Designing a minibinder against DNA polymerase III subunit chi

The site on DNA polymerase III subunit chi, from Pseudomonadota, posed a problem of mixed chemistry. Aromatic and aliphatic side chains lay among acidic and basic ones, so a binder had to cover greasy surface without stripping water from charges it could not pair. None of the binders described here was made or assayed, and both their structures and their binding are predictions.

The target sequence was: MRVDFYQLSRDPAEAALPLIARATLKAGERLLVVSGDEGQRGRISEALWSKLADSFLAHGDAGGPDDARQPILLSDRPDPANGARYMAIADGMWRDGEPPFERVFFMFDEQTLQPARDCWRMLGNRDALERRFWKQQDGKWVEGP

The starting minibinder, 70 residues long, was: NNSDSESDIENILKYMNEDEEDSELTPILKILTKIFHKFIKKLKKSGKFTSSEILELQLEFAEFLKELKQ

Predicted complex (target, then binder):
């Protein structure tokens, strides 16, 4: 499993998620987006529809009759009902998937920095897990220290 | 660990840093997408279509946009 830690600074998770979703679909993969906050899921959905105007990021909320068909699924739990192998955590609260995801995009900000540090240390004790740290500098994502 | 085993990460990062304006079609695609969103909103408010029918239209439109960019 690979986990990429994305430290948000200027932009909220909603601004970065369309980029992750576009890249995921270009790789031929499906995405599960997880947040426990219904308001944030609504803002993520609006961003997926409108942020990248030349890309149509079709998605839906989990719990409907079409979960298995969604290329991008928004949920409050790490349940890949759409068959996603990639998960984005948008609210800075770590969740393990069952079965394990191949890639996790773990997004956090200054408010969730301490839980993210705790998660980084916890994941460091797992075998067969790679983790990377990314931060946004001058509007671009670069690997952190 | 070598950069060869990390090619999937480099691809994702490349797409995350990409500008969205990649072609001469971008202004037209923006207009089409806005029109399609208004169309979908109208269909949903009508109450005459199931969520599955709406999803089918959205998936077809996504494929159409991919074909236009080729």
């Amino acid at each position: 499993m690979r986990v990429d830690f994305y430290q948000l600074s200027r932009d909220p998770a909603e601004a970065a998620l369309p980029l992750i979703a576009r890249a995921t679909l270009k790789a031929g993969e499906r995405l599960l987006v997880v947040s426990g906050d219904e308001g944030q899921r609504g803002r993520i959905s609006e961003a997926l529809w409108s942020k990248l105007a030349d890309s149509f990021l079709a998605h839906g909320d989990a719990g409907g009759p079409d979960d298995a068909r969604q290329p991008i699924l928004l949920s409050d739990r790490p349940d890949p009902a759409n068959g996603a192998r990639y998960m984005a955590i948008a609210d800075g609260m770590w969740r393990d998937g069952e079965p394990p995801f191949e890639r996790v995009f773990f997004m956090f900000d200054e408010q969730t920095l301490q839980p993210a540090r705790d998660c980084w240390r916890m994941l460091g004790n797992r075998d067969a897990l790679e983790r990377r740290f990314w931060k946004q500098q001058d509007g671009k994502w670069v690997e952190g220290p | 660990n070598n950069s060869d085993s990390e090619s999937d990460i480099e691809n994702i990062l490349k797409y995350m840093n990409e500008d969205e304006e990649d072609s001469e079609l971008t202004p037209i695609l923006k207009i089409l997408t806005k029109i399609f969103h208004k169309f979908i909103k109208k269909l949903k408010k009508s109450g005459k279509f199931t969520s599955s029918e709406i999803l089918e239209l959205q998936l077809e439109f996504a494929e159409f946009l991919k074909e236009l960019k080729q």

In the starting model, the loop after the binder's first helix lay against a hydrophobic patch that included target L19, I20 and W141. Helices 2 and 3 covered target W49 and F56, and helix 3 also reached target D66 and R69. A script chose mutations for each candidate and applied them to the parent sequence, meaning the best design so far.

When F to T at position 36 and S to D at position 52 were introduced, the predicted complex was weaker. In the parent sequence, F36 on helix 2 rested against target F56, and S52 on helix 3 hydrogen bonded to target D66. The candidate could not be placed reliably. A lost aromatic contact and repulsion between aspartates were both plausible causes.

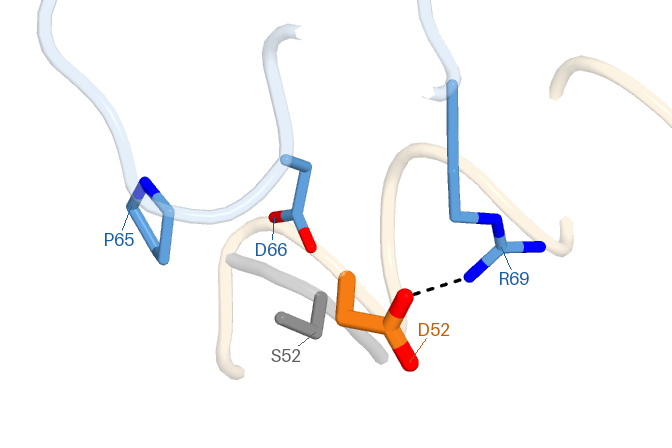
S to D at position 52 near target P65, D66 and R69, with the old side chain gray, the new one orange and target residues blue. Here and below, any dashes link polar atoms that lie close in one sampled model; the description keeps to bonds found in a majority of the models.

The variant with L to T at position 55 showed better predicted binding. On helix 3, leucine had lain against target D66, R69 and Q70. Threonine kept the D66 contact and hydrogen bonded to Q70, suggesting that a small hydroxyl side chain suited this polar surface. Elsewhere, binder E20 gained a hydrogen bond to the backbone of target A53. This candidate became the parent sequence.

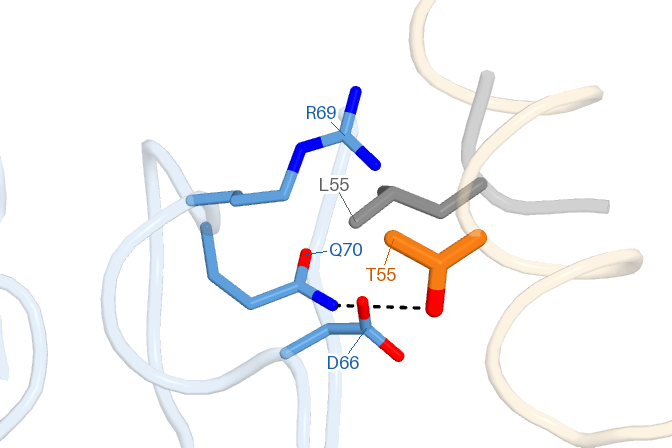
L to T at position 55, with target D66, R69 and Q70.

M to F at position 16 with E to L at position 56 was predicted to weaken binding greatly. The binder's loop residue M16 had nestled among target Y6, L19, I20 and W141, while E56 on helix 3 formed a salt bridge with target R69. No dependable pose emerged. A rigid ring may have fitted poorly where flexible methionine had sat, and leucine could not pair with arginine.

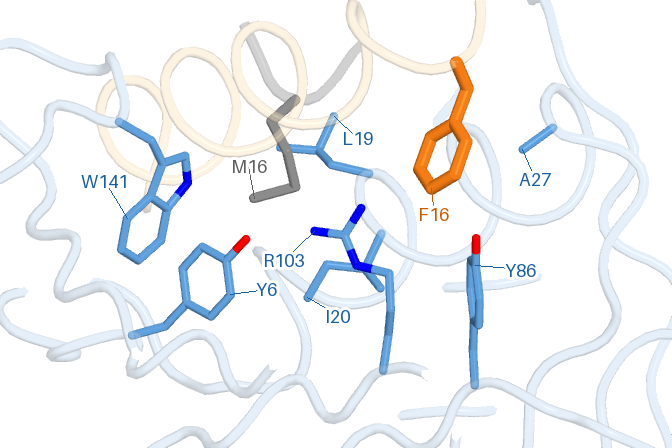
M to F at position 16, overlaid on the earlier pose, near target Y6, L19, I20 and W141.

E to D at position 18 and T to H at position 55 likely made a far poorer binder than the parent sequence. Loop residue E18 had paired with target K26, and binder T55 had hydrogen bonded to target Q70. With the candidate's placement uncertain, it could only be inferred that aspartate fell short of the lysine or that histidine crowded the threonine's site.

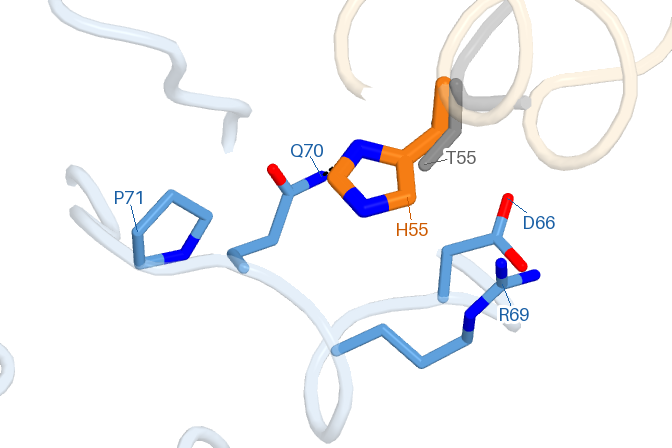
T to H at position 55, with target D66, R69, Q70 and P71.

With A to S at position 62 in place, the modelled binder appeared to match the parent sequence. This helix 3 position touched target F56 before and after. Serine was presumably small enough to fit beside the ring, but its hydroxyl found no hydrogen bond to the target, and alanine was retained.

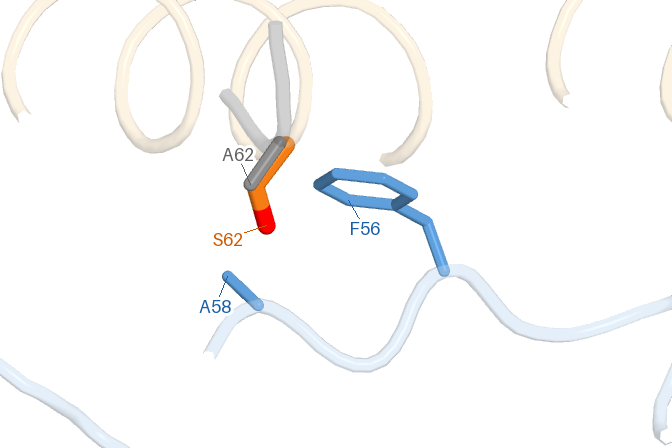
A to S at position 62, beside target F56 and A58.

When I to D at position 12, F to K at position 36 and I to R at position 40 were introduced, the computed complex was weaker. Loop residue I12 had contacted target A23 and F105, whereas aspartate held no lasting contact. On helix 2, K36 stayed against target W49 and F56 and added hydrogen bonds to the target backbone, while R40 gained a salt bridge with target E46. The binder shifted, and these polar gains apparently failed to offset the losses around the loop.

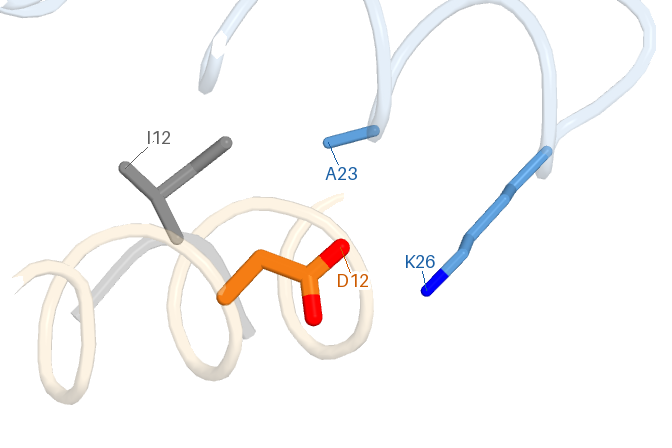
I to D at position 12 near target A23 and K26, with the old binder overlaid on the new pose.

The candidate with E to N at position 10 and E to D at position 56 showed better predicted binding. Position 10 on helix 1 had no persistent target contact in either form, and position 56 kept its salt bridge with target R69. The contacts therefore did not explain the gain. Both mutations were carried forward alongside T55.

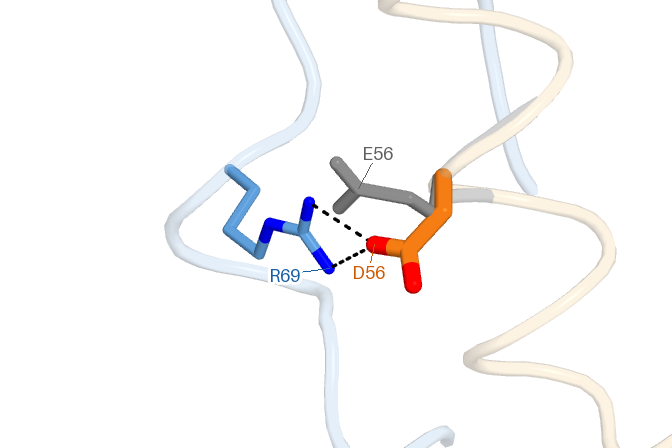
E to D at position 56, beside target R69.

Together, I to F at position 12, I to T at position 40 and K to A at position 69 were predicted to leave binding about unchanged. Phenylalanine kept contact with target A23, R103 and F105, trading Y86 for I20. Binder position 40 let go of target W49, and position 69, in the binder's tail, lost its hydrogen bond to the backbone of target D54. A new salt bridge from binder E6 to target R132 may have compensated in part. The parent sequence stood.

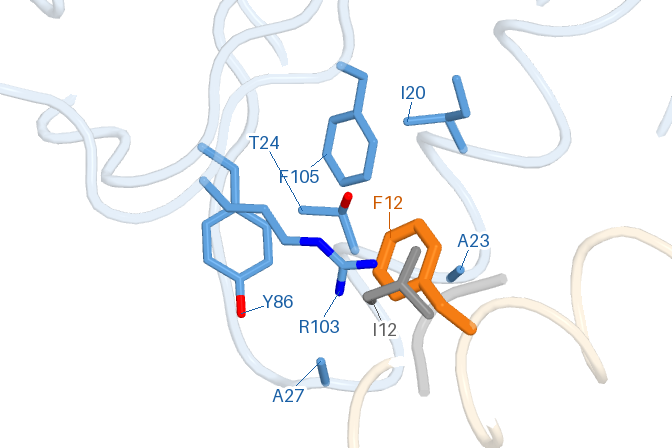
I to F at position 12, among target I20, A23, Y86, R103 and F105.

I to P at position 12 and Q to R at position 58 gave a binder likely on par with the parent sequence. Proline settled against target I20 and F105, while the arginine on helix 3 kept contact with target W49 and hydrogen bonded to the backbone of target H59. The pose moved, bringing binder I9 onto target A23, T24 and A27 as binder Y15 left target R22 and A23. The exchange seemed roughly even, and the candidate was set aside.

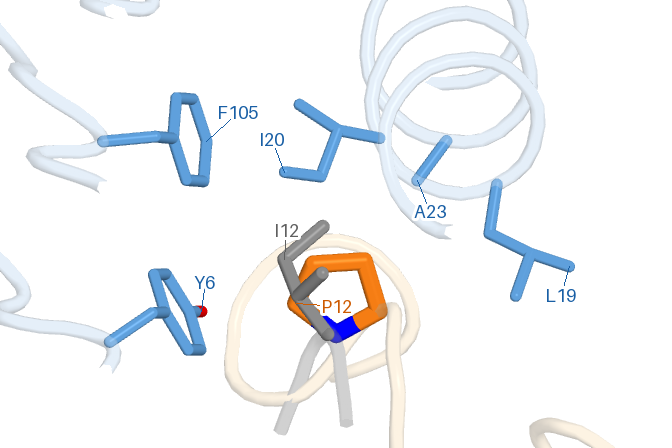
I to P at position 12 near target I20, A23 and F105, with the old binder overlaid on the new pose.

With E to T at position 20, D to N at position 56 and L to A at position 59, the binder was expected to fall far short of the parent sequence. Loop residue E20 had hydrogen bonded to the backbone of target A53, while D56 and L59 on helix 3 both engaged target R69. No trustworthy pose was found. Removing both the charge partner and the nonpolar support of that arginine may have been costly, though the loop mutation could also have contributed.

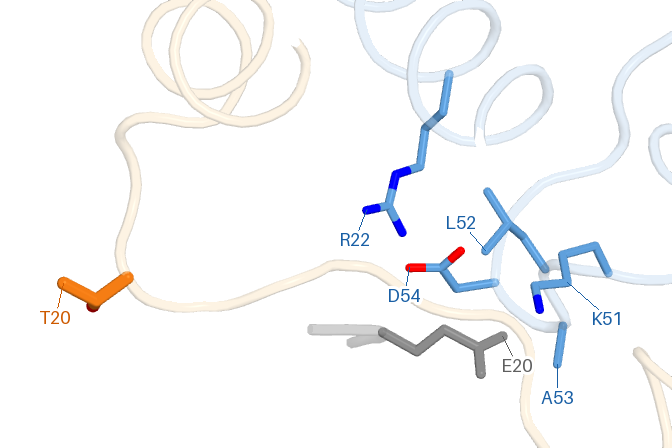
E to T at position 20, overlaid on the earlier pose, near target L52, A53 and D54.

When H to K at position 37, K to R at position 41 and F to R at position 61 were introduced, the modelled complex was much weaker. On helix 2, K37 stayed against target W49 and gained a salt bridge with target E46, and R41 preserved the existing one. On helix 3, however, F61 had leaned on target F56, and arginine only grazed target W49 and A53. Losing that aromatic pairing seemed the likeliest cause, although no candidate isolated it.

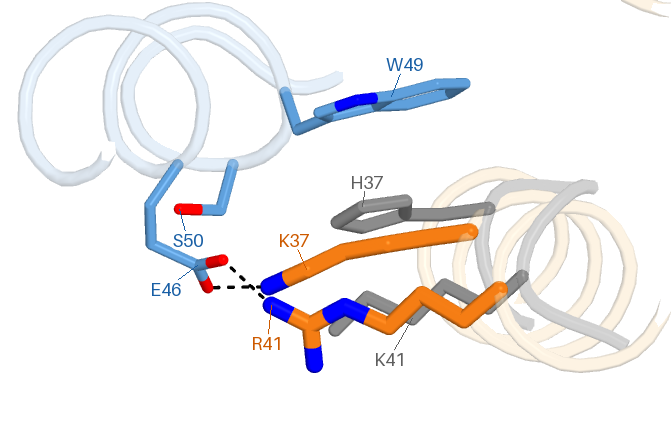
H to K at position 37 and K to R at position 41, with target E46, W49 and S50.

The variant with D to P at position 19, H to Q at position 37 and T to S at position 50 showed poorer predicted binding. Proline removed a salt bridge from the binder's loop to target K140, and may also have constrained the backbone, since binder N17 lost its hydrogen bond to that lysine. Glutamine remained against target W49 and hydrogen bonded to its backbone. Loop position 50 had no stable target contact either way, so suspicion fell mainly on the proline.

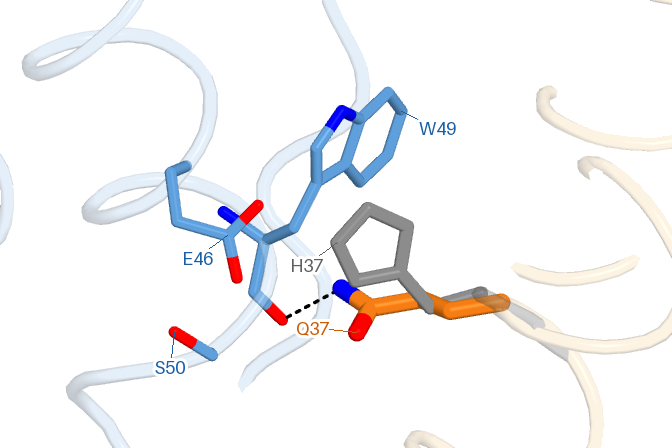
H to Q at position 37, with target E46, W49 and S50.

In the computational screen, I to M at position 9, I to K at position 12 and E to D at position 20 left predicted binding about the same. Position 9 on helix 1 only brushed the target in either form. Lysine left the patch around target F105 for W134 and the like-charged R2 and R132. The shorter acid at position 20 lost its hydrogen bond to target A53 and stayed near acidic target D54. The contacts did not explain why this cost so little, and the mutations were not kept.

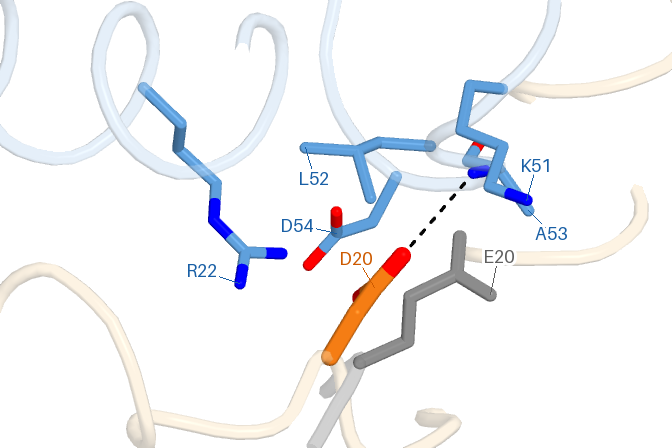
E to D at position 20, near target L52, A53 and D54.

N to Q at position 10 produced a binder likely level with the parent sequence. Neither amide held a consistent target contact from this helix 1 position, so the extra methylene presumably had little to act on. Asparagine stayed.

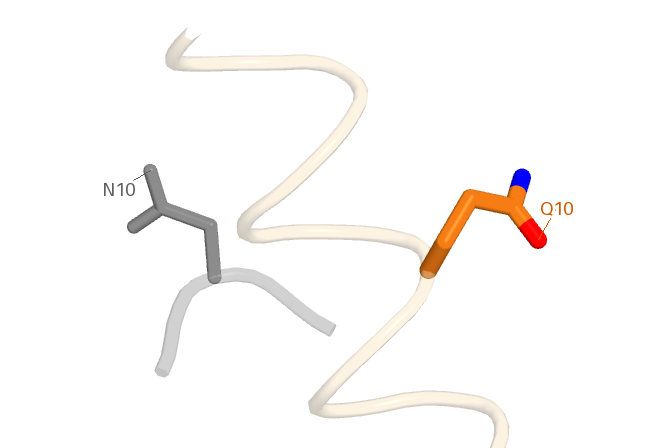
N to Q at position 10, with the old binder overlaid on the new pose and no target residue near enough to draw.

With I to P at position 12, L to K at position 29 and T to I at position 33, the binder was predicted to outbind the parent sequence. Proline again lay against target I20 and F105. On helix 2, position 29 traded a glancing contact with target A53 for one with D54, while isoleucine extended the contact at position 33 from target F56 to D54 and S55. The pose shifted, and binder D8 and N10 gained a salt bridge with target K26 and a hydrogen bond to target R2, respectively. Because proline had earlier appeared in a neutral candidate, better coverage by isoleucine was an attractive but unproven explanation. All three mutations were carried forward.

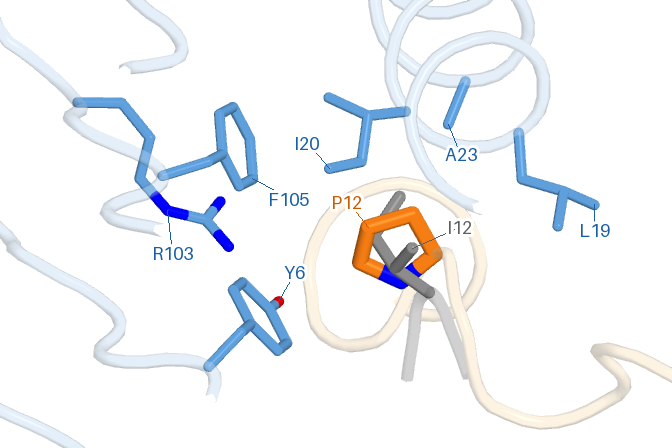
I to P at position 12 near target I20, R103 and F105, with the old binder overlaid on the new pose.

When K to N at position 29, S to A at position 52 and Q to G at position 58 were introduced, the predicted complex was far weaker. Asparagine lost the faint contact with target D54. Alanine hydrogen bonded to target D66 through its backbone but had no hydroxyl to offer. Glycine gave up the contact with target W49, only skimmed target F56 and A58, and may also have destabilized helix 3. These effects could not be separated.

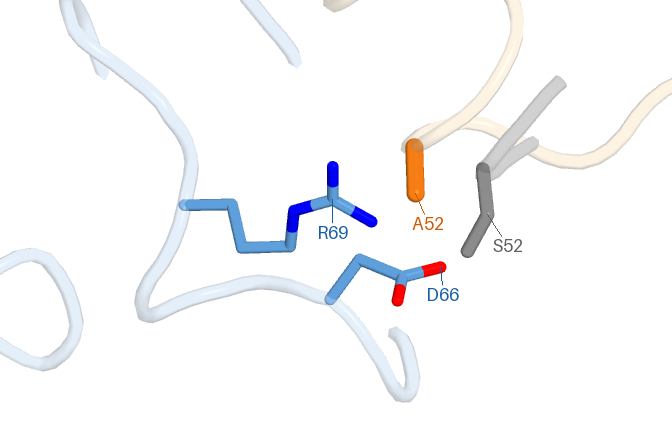
S to A at position 52 near target D66 and R69, with the old binder overlaid on the new pose.

The best design carried N10, P12, K29, I33, T55 and D56, and was predicted to bind far better than the start, with a confidently modelled interface. Its sequence was: NNSDSESDINNPLKYMNEDEEDSELTPIKKILIKIFHKFIKKLKKSGKFTSSEITDLQLEFAEFLKELKQ

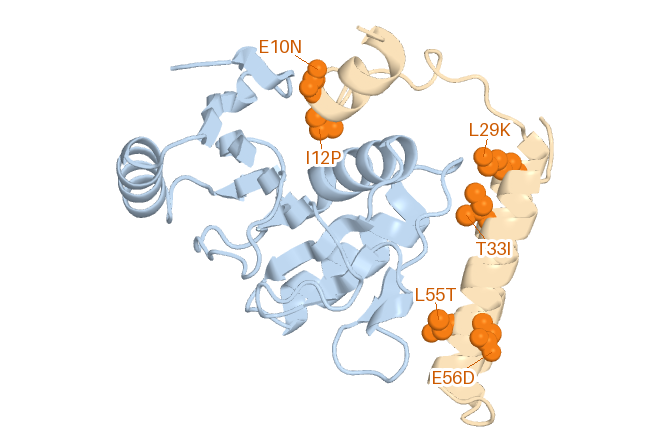
The final complex, with the target pale blue, the binder pale orange and side chains that differ from the start as orange spheres.

Overall, the predictions favored nonpolar coverage of both hydrophobic regions. Binder I9, P12, L13 and M16 covered the patch around target L19, I20, A23, F105 and W141, although position 12 tolerated quite different side chains. Binder I33, F36, F61, L65 and a small residue at position 62 surrounded target F56, while binder F36, H37, I40 and Q58 met target W49. At the polar edges, the favored design placed small hydroxyl side chains at positions 52 and 55 beside target D66, an acid at 56 and leucine at 59 against target R69, a base at 41 for target E46, and an acid at 8 for target K26.

The predictions disfavored candidates that replaced the aromatics at binder positions 36 or 61 with polar residues, neutralized position 56, removed the serine at 52, or put phenylalanine at 16, proline at 19, histidine at 55 or glycine at 58. Each warning came from combined mutations and so remained tentative. Extra salt bridges did not rescue the candidates that gave up F36 or F61, so the predictions favored keeping that aromatic core and matching charges around it.